# Shaping a minibinder against a diguanylate cyclase

The target was a diguanylate cyclase from Oceanospirillales, possibly a single domain of it: MDIDFFKKYNDYYGHQSGDDALRQVAQTVKSTLRTSDRVFRYGGEELLILMPGSIGQQARICAERVRAAIEALQIPHIESDKGVLTVSIGVVESRVEAWQDLVKQADKALYQAKSQGRNQVTVADQL

The starting binder had 63 residues: DLIEENAKKLAKRLAKNARIFDEKESEESEEEMYEILADVLLEMFSSGNFAFVKADGEGLSSQ

Structure prediction before any mutation:
Amino acid sequence: MDIDFFKKYNDYYGHQSGDDALRQVAQTVKSTLRTSDRVFRYGGEELLILMPGSIGQQARICAERVRAAIEALQIPHIESDKGVLTVSIGVVESRVEAWQDLVKQADKALYQAKSQGRNQVTVADQL
Amino acid sequence: DLIEENAKKLAKRLAKNARIFDEKESEESEEEMYEILADVLLEMFSSGNFAFVKADGEGLSSQ
Repeated sequence: MDIDFFKKYNDYYGHQSGDDALRQVAQTVKSTLRTSDRVFRYGGEELLILMPGSIGQQARICAERVRAAIEALQIPHIESDKGVLTVSIGVVESRVEAWQDLVKQADKALYQAKSQGRNQVTVADQL
Repeated sequence: DLIEENAKKLAKRLAKNARIFDEKESEESEEEMYEILADVLLEMFSSGNFAFVKADGEGLSSQ
């Protein structure tokens, strides 16, 4: 599903435009994150954000700020349901009982955000 | 308690696909990514409270 949207974006606008959009997203994410936070490109087109010392709802609030900032860039995406480039975000907050569950919980939250309409943040213990 | 060992295990798993997300072109080997991620994940797991976040760009992800 996400593969189809990105392919349509590159097919319509060209790969150079896709690289420019990624650059804008990277700048926006880095300006939103704290210096202690680390962001990586993951699995082709995903983002991975690691937030040491995150407490309470800090990660949810930060993720929503990232989501909103990317939407506010208003990068045109003619094939997107939203008309602009957006992101869906899955968040796992709190201590990890096992590191293997961490990845699975984040993937589940991300999938839920996509299935519930995309362009939204889902925290792992929702639903 | 195996905090360091678990951080290294996750780092090894993530390093296969994780790369620096930067404005500039970067080309890190899997070994370079492992070292970076192991340090970050050890700090993260040792912090007591943390977040692990995955995001997928609607127009950036796919293919």

The site had several connected parts. The binder's two helices lay against a largely hydrophobic surface that included target Phe40, Tyr42, Leu48, Leu50 and Trp99. The loop between those helices placed binder Phe21 among target Leu22, Val25, Ala26 and Leu47. A binder strand, running from Phe50 to Glu58, formed backbone hydrogen bonds with target strands on both sides. Its side chains met nonpolar residues at the start and charged ones, including target Glu46, Lys114 and Arg118, farther along.

All structures and outcomes described here came from computation, with predicted interface quality standing in for measured affinity. Each mutant carried substitutions in the binder and was compared with the current lead, initially the starting design.

## The hydrophobic surface and the connecting loop

Phe45Met + Phe52Lys + Leu60Gln was predicted to diminish binding sharply. In the current lead, binder Phe45 rested on target Trp99 and Leu102, while the strand's Phe52 sat among target Leu48, Leu50, Leu102, Val103 and Ala106. Binder Leu60 only grazed the surface. The mutant could not be placed reliably. Burying a lysine among nonpolar side chains was a plausible cause, although the substitutions were not tested separately.

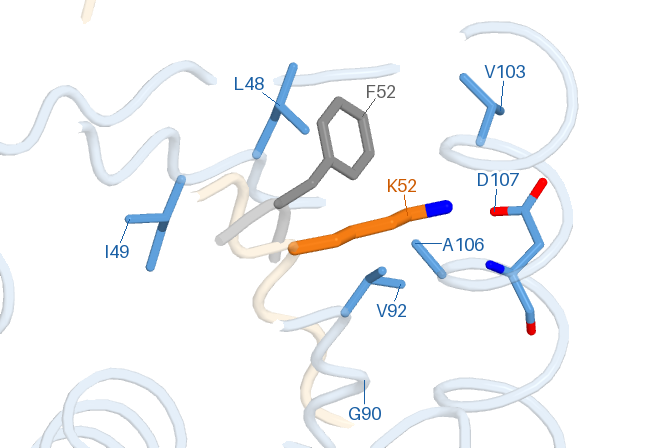
Phe52Lys overlaid on the earlier pose, with the old side chain in gray, the new one in orange and target residues, including Leu48, Val103 and Ala106, in blue. Throughout, dashed lines are the polar contacts of just the one model drawn; some don't hold up in repeat predictions, and the text doesn't count them.

Leu14Thr + Ser47Ala + Phe52Leu left predicted binding about the same, and was not kept. In the first helix, binder Thr14 still touched target Tyr42 but no longer reached Leu48. In the second, Ala47 exchanged a hydrogen bond to target Gly53 for contact with Pro52. Binder Leu52 covered less surface than phenylalanine but retained target Leu48, Leu50 and the backbone bond to Val92, suggesting that an aromatic ring was dispensable there.

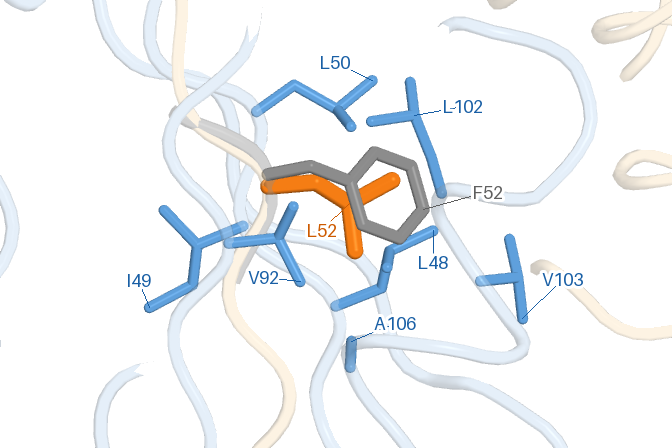
Phe52Leu beside target Leu48, Leu50, Val92 and Leu102.

Predicted binding diminished with Phe21Tyr + Ala55Leu. Binder Tyr21 touched target Leu22, Arg23 and Arg41 but lost much of phenylalanine's nonpolar packing, perhaps because its hydroxyl suited that pocket poorly. On the strand, Leu55 kept the backbone bond to target Leu47 and added packing against Leu47 and Val87. Either substitution could have contributed to the decline.

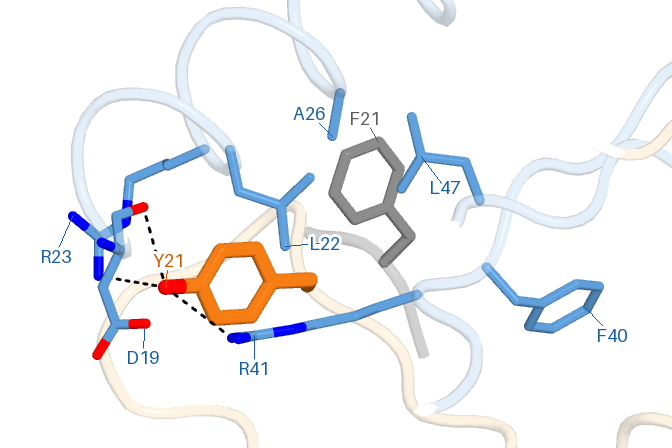
Phe21Tyr with target Leu22, Arg23, Ala26 and Arg41.

## The second helix and the start of the strand

Glu43Asp + Ala51Glu was predicted to diminish binding greatly. The shorter Asp43 in the binder's second helix lost contact with target Pro52. Binder Ala51 had fitted against target Met51, whereas Glu51 kept that backbone bond but reached toward target Ser54, Ala59 and the like-charged Glu93. The helix also lost packing against target Phe40 and Leu50. Repulsion and extra bulk may both have disturbed the fit.

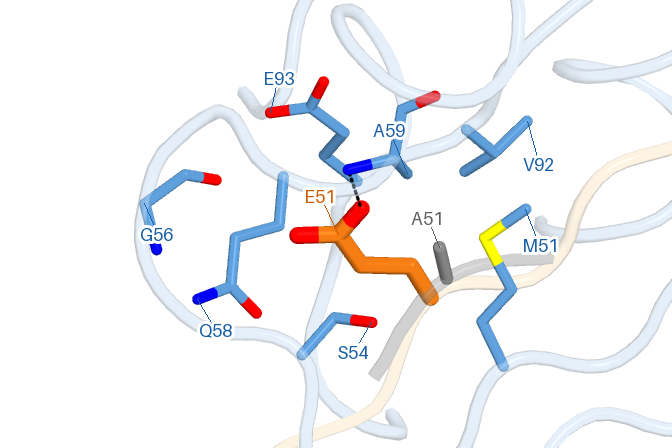
Ala51Glu among target Met51, Ser54, Ala59 and Glu93.

With Ala51Arg + Val53Lys, predicted binding diminished steeply, and no dependable pose emerged. Both original strand residues had touched target Met51, and binder Val53 had also met target Ile49 and Val91. Long, charged side chains probably fitted poorly in this nonpolar stretch. Mutants with either charge at binder position 51 had thus fared badly, though each carried another substitution.

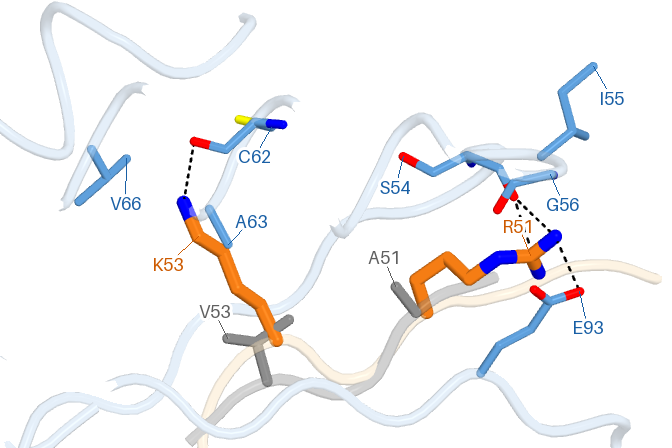
Ala51Arg + Val53Lys near target Ser54, Cys62, Val66 and Glu93.

Ile36Glu alone was predicted to diminish binding severely. Binder Ile36 had joined Met33 and Leu37 of the second helix in covering target Phe40. The mutant's placement was uncertain, but a carboxylate would be a poor replacement for a hydrocarbon against an aromatic ring.

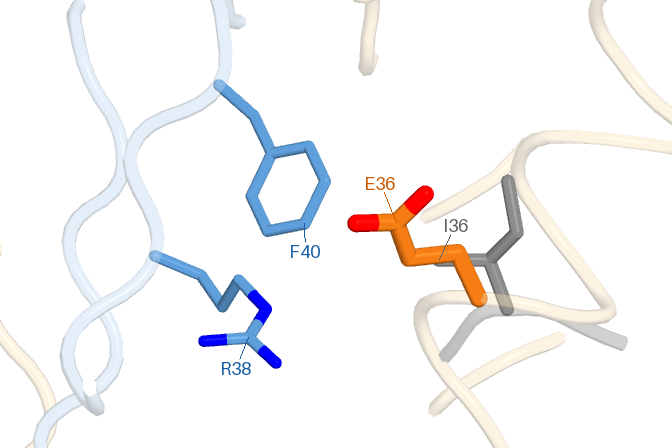
Ile36Glu with target Arg38 and Phe40.

Leu10Ala + Phe52Met + Gln63Glu made essentially no difference to predicted binding, so the current lead stayed. Binder Ala10 still met target Trp99, and the terminal residue, marginal before, made no lasting contact. Binder Met52 reproduced the contacts of phenylalanine. Together with the leucine and lysine mutants, this suggested that position 52 needed hydrophobic character more than one exact shape.

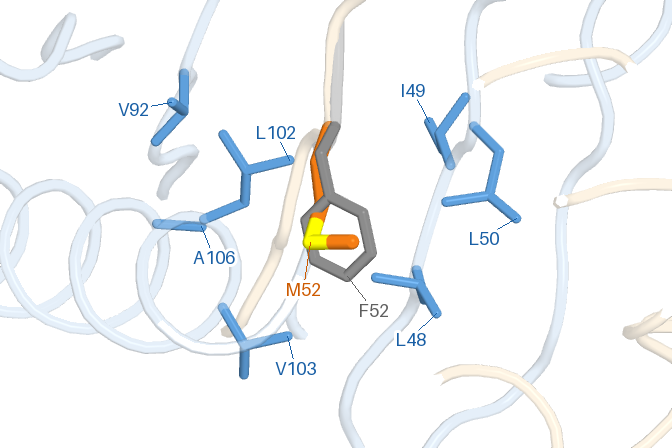
Phe52Met among target Leu48, Leu50, Leu102, Val103 and Ala106.

## The connecting loop and the far end of the strand

For Phe21Asn + Phe45Leu + Ser62Ile, the prediction was greatly diminished binding, without a trustworthy pose. Binder Ser62 had made no stable contact, and Leu45 preserved the nonpolar character of a position facing target Trp99 and Leu102. Replacing the extensively packed Phe21 ring with a small polar amide was therefore the likeliest cause, though not an isolated one.

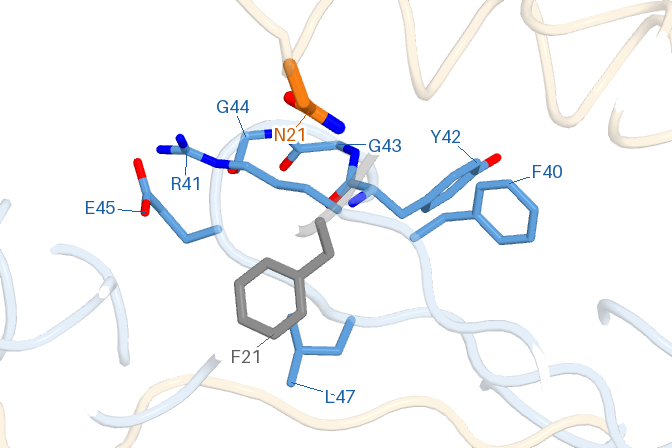
Phe21Asn overlaid on the earlier pose, near target Phe40, Arg41 and Leu47.

Glu58Pro was predicted to diminish binding. At the end of the binder strand, glutamate had formed a salt bridge with target Arg118, a hydrogen bond to Ser88 and a backbone bond to Thr86. Proline gave these up and lay against target Leu85. Its lack of both a carboxylate and a backbone NH offered a reasonable explanation.

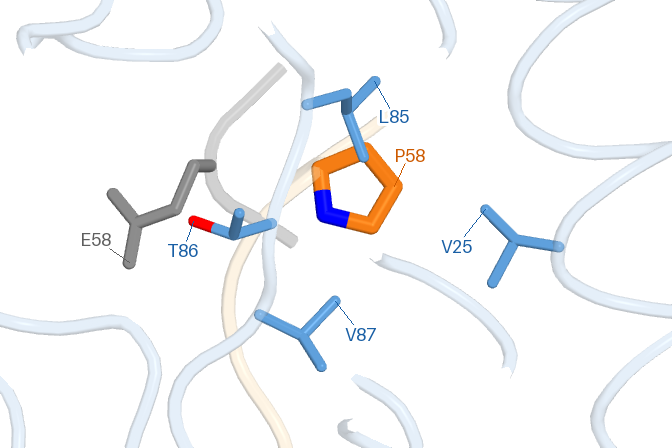
Glu58Pro near target Leu85, Thr86 and Val87, with the old binder overlaid on the new pose.

Asn49Lys + Ala55Pro diminished predicted binding by a wide margin. Just before the strand, binder Lys49 retained the backbone bond to target Gly53 but lost asparagine's contacts with Ser54, Ile55 and Arg95. Binder Pro55 touched target Tyr42 and Glu46 and no longer paired with Leu47. Because proline cannot donate a backbone hydrogen bond, it probably interrupted the sheet, although the losses at position 49 may also have mattered.

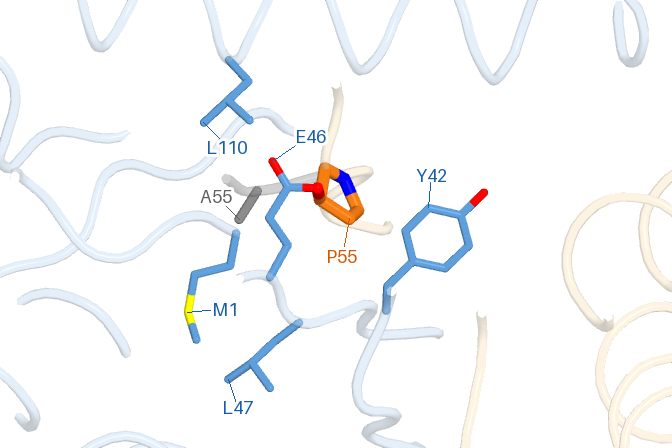
Ala55Pro beside target Tyr42, Glu46 and Leu47, with the old binder overlaid on the new pose.

On its own, Ala55Gln was predicted to diminish binding drastically. Alanine had paired with the backbone of target Leu47 and set its methyl group against Ile89. The mutant gave no reliable structure to inspect, but a larger, polar side chain may have been hard to accommodate there.

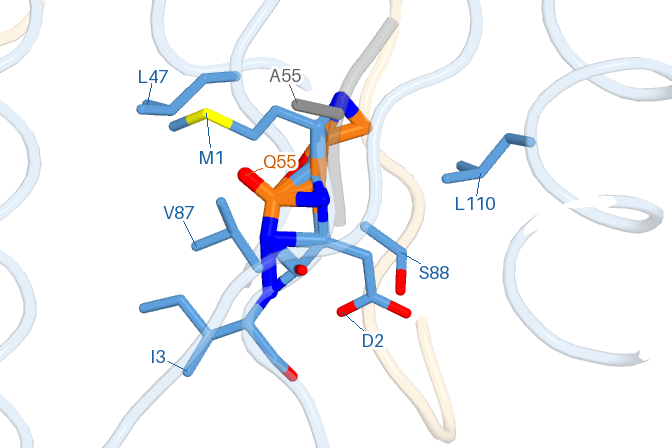
Ala55Gln with target Leu47, Val87 and Ser88.

Ala18Leu diminished computed binding. This loop residue had touched only target Tyr42, and leucine extended to Phe40 and Leu48 as well. Meanwhile, binder Leu14 lost its own contacts with target Tyr42 and Leu48. The larger side chain appeared to compete with a neighbor for the same surface.

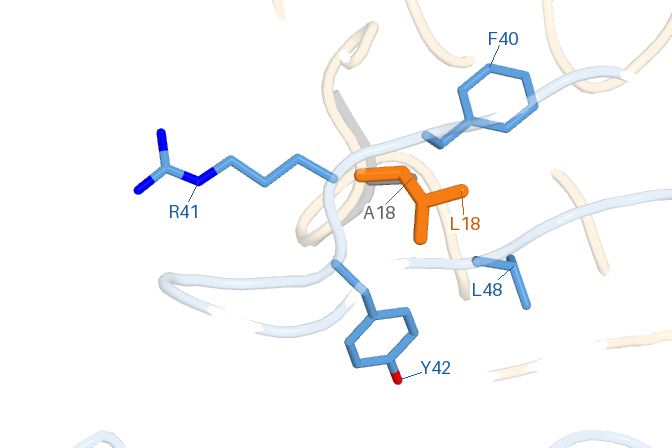
Ala18Leu against target Phe40, Tyr42 and Leu48.

Glu23Pro + Gly57Val was predicted to boost binding, and the mutant became the current lead. Binder Gly57 had hardly engaged the target, whereas valine packed against target Val25, Leu47 and Leu85 and formed a backbone bond with Glu45. In the loop, Pro23 gave up contacts with target Arg23 and Gln27, and binder Asp22 lost its salt bridge to target Lys30. Valine, which favors strands and supplies nonpolar surface, seemed the likelier source of the gain, but proline might have helped by stiffening the loop.

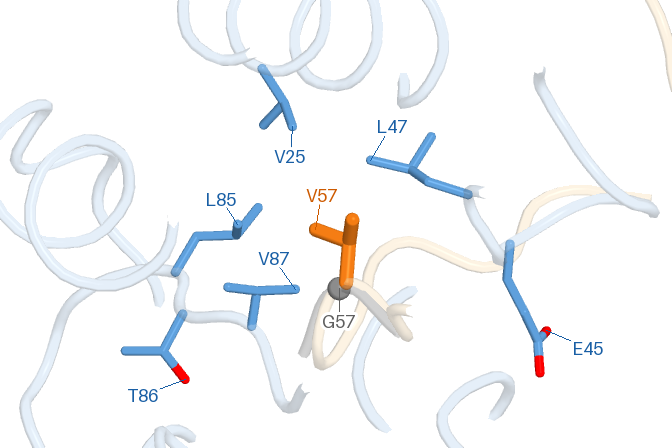
Gly57Val among target Val25, Glu45, Leu47 and Leu85.

Made in this new background, Glu58Pro was again predicted to diminish binding. Proline only brushed target His77, Leu85 and Thr86, and the bonds to target Thr86, Ser88 and Arg118 disappeared. The neighboring valine apparently did not make those polar interactions expendable.

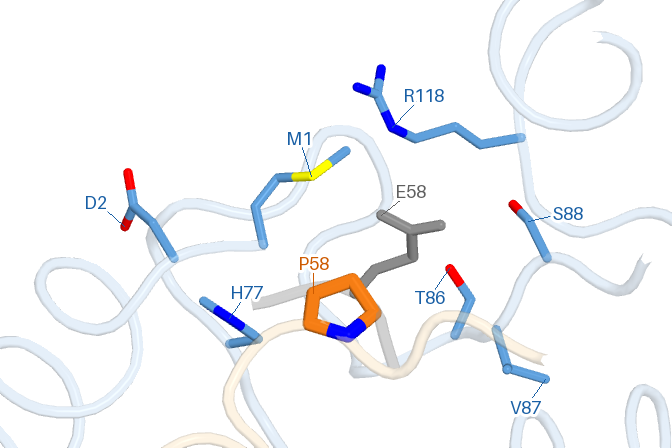
Glu58Pro with target His77, Thr86, Ser88 and Arg118.

Ala55Glu + Val57Ile led to diminished binding in the prediction. Both strand residues kept their backbone bonds and gained packing: binder Glu55 against target Leu47, Val87 and Ile89, and binder Ile57 against target Val87. The cost of placing a charge among these nonpolar residues may have outweighed the added contact, though the isoleucine's effect was not separated.

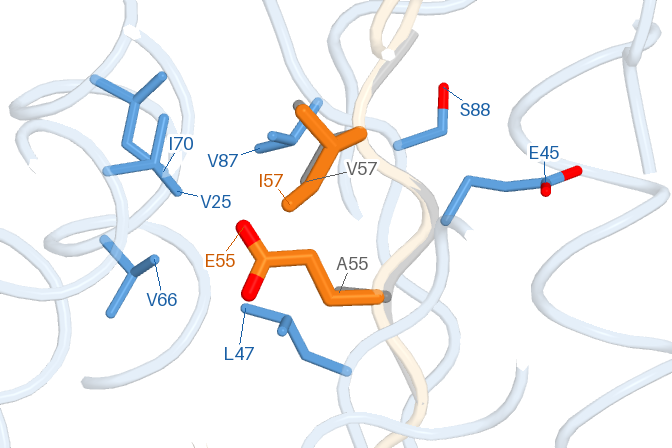
Ala55Glu + Val57Ile near target Val25, Glu45, Leu47 and Val87.

## The helices and the strand's charged surroundings

Asn17Lys boosted predicted binding and was carried forward. At the end of the first helix, lysine preserved asparagine's contact with target Tyr42 and backbone bond to Gly43, and added packing against Gly43. Elsewhere, binder Asn6 and Phe45 gained contacts with target Glu97, while Phe45 lost target Trp99. Lysine formed no salt bridge, and these modest shifts did not clearly explain the gain.

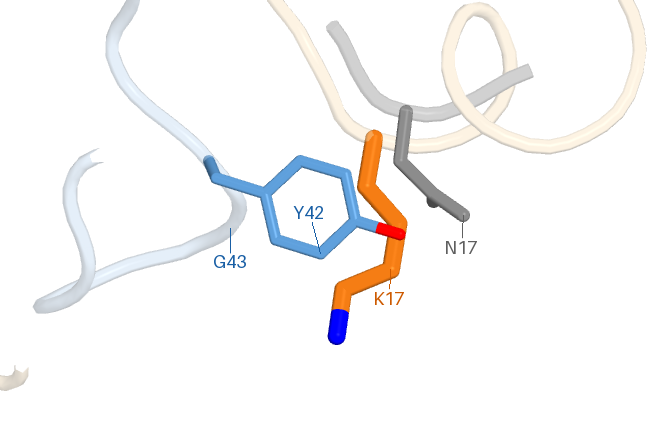
Asn17Lys beside target Tyr42 and Gly43.

Asn6Arg + Glu43Arg + Asp56Tyr was predicted to boost binding, and all three substitutions were kept. Binder Asp56 had formed a salt bridge with target Lys114 but lay near the like-charged Glu46. Tyrosine removed both interactions, lay against target Glu45, Glu46, Leu110 and Lys114, and retained the backbone bond to Ser88. Binder Arg6 kept target Trp99 but lost Glu97. Binder Arg43, replacing a glutamate without a stable contact in the current lead, approached the like-charged target Arg38. Relief of repulsion and broader packing at position 56 offered the simplest explanation, although no mutant tested tyrosine alone.

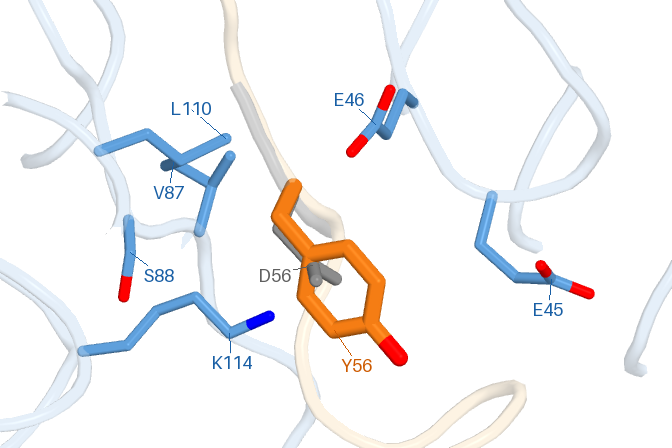
Asp56Tyr among target Glu45, Glu46, Leu110 and Lys114.

## The whole interface

The best design combined Asn6Arg + Asn17Lys + Glu23Pro + Glu43Arg + Asp56Tyr + Gly57Val. Its interface was modelled with confidence, and it was predicted to bind far better than the starting design.

Its sequence was: DLIEERAKKLAKRLAKKARIFDPKESEESEEEMYEILADVLLRMFSSGNFAFVKAYVEGLSSQ

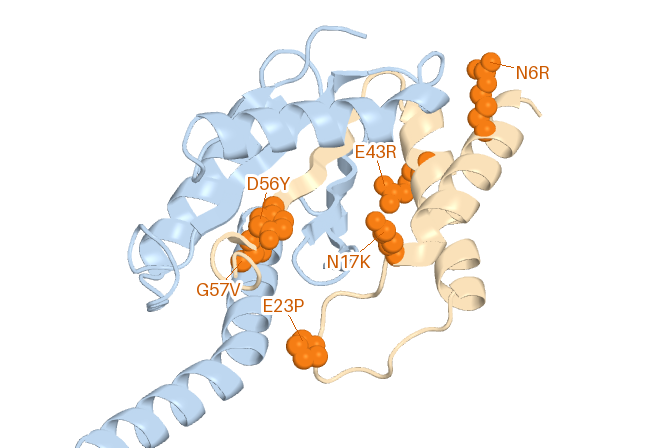
The final complex, with the target in pale blue, the binder in pale orange and side chains that differ from the start as orange spheres.

Against this target, the predictions favored a continuously paired binder strand with side chains matched to each patch. That meant a small alanine at 51 and 55, a sizeable hydrophobic residue at 52 (phenylalanine, leucine or methionine), and valine at 53 and 57. Binder Lys54, never varied, bridged target Glu46 and Asp107, and Glu58 paired with target Arg118. Lysine was favored at binder position 17, as was tyrosine at 56 in combination with other substitutions.

Outside the strand, the favored designs kept Phe21 in its nonpolar pocket, Ile36 against target Phe40, and a small Ala18 beside binder Leu14. The predictions argued against proline at strand positions 55 and 58, charged or polar groups at the hydrophobic anchors, and added bulk that displaced a neighbor's contacts.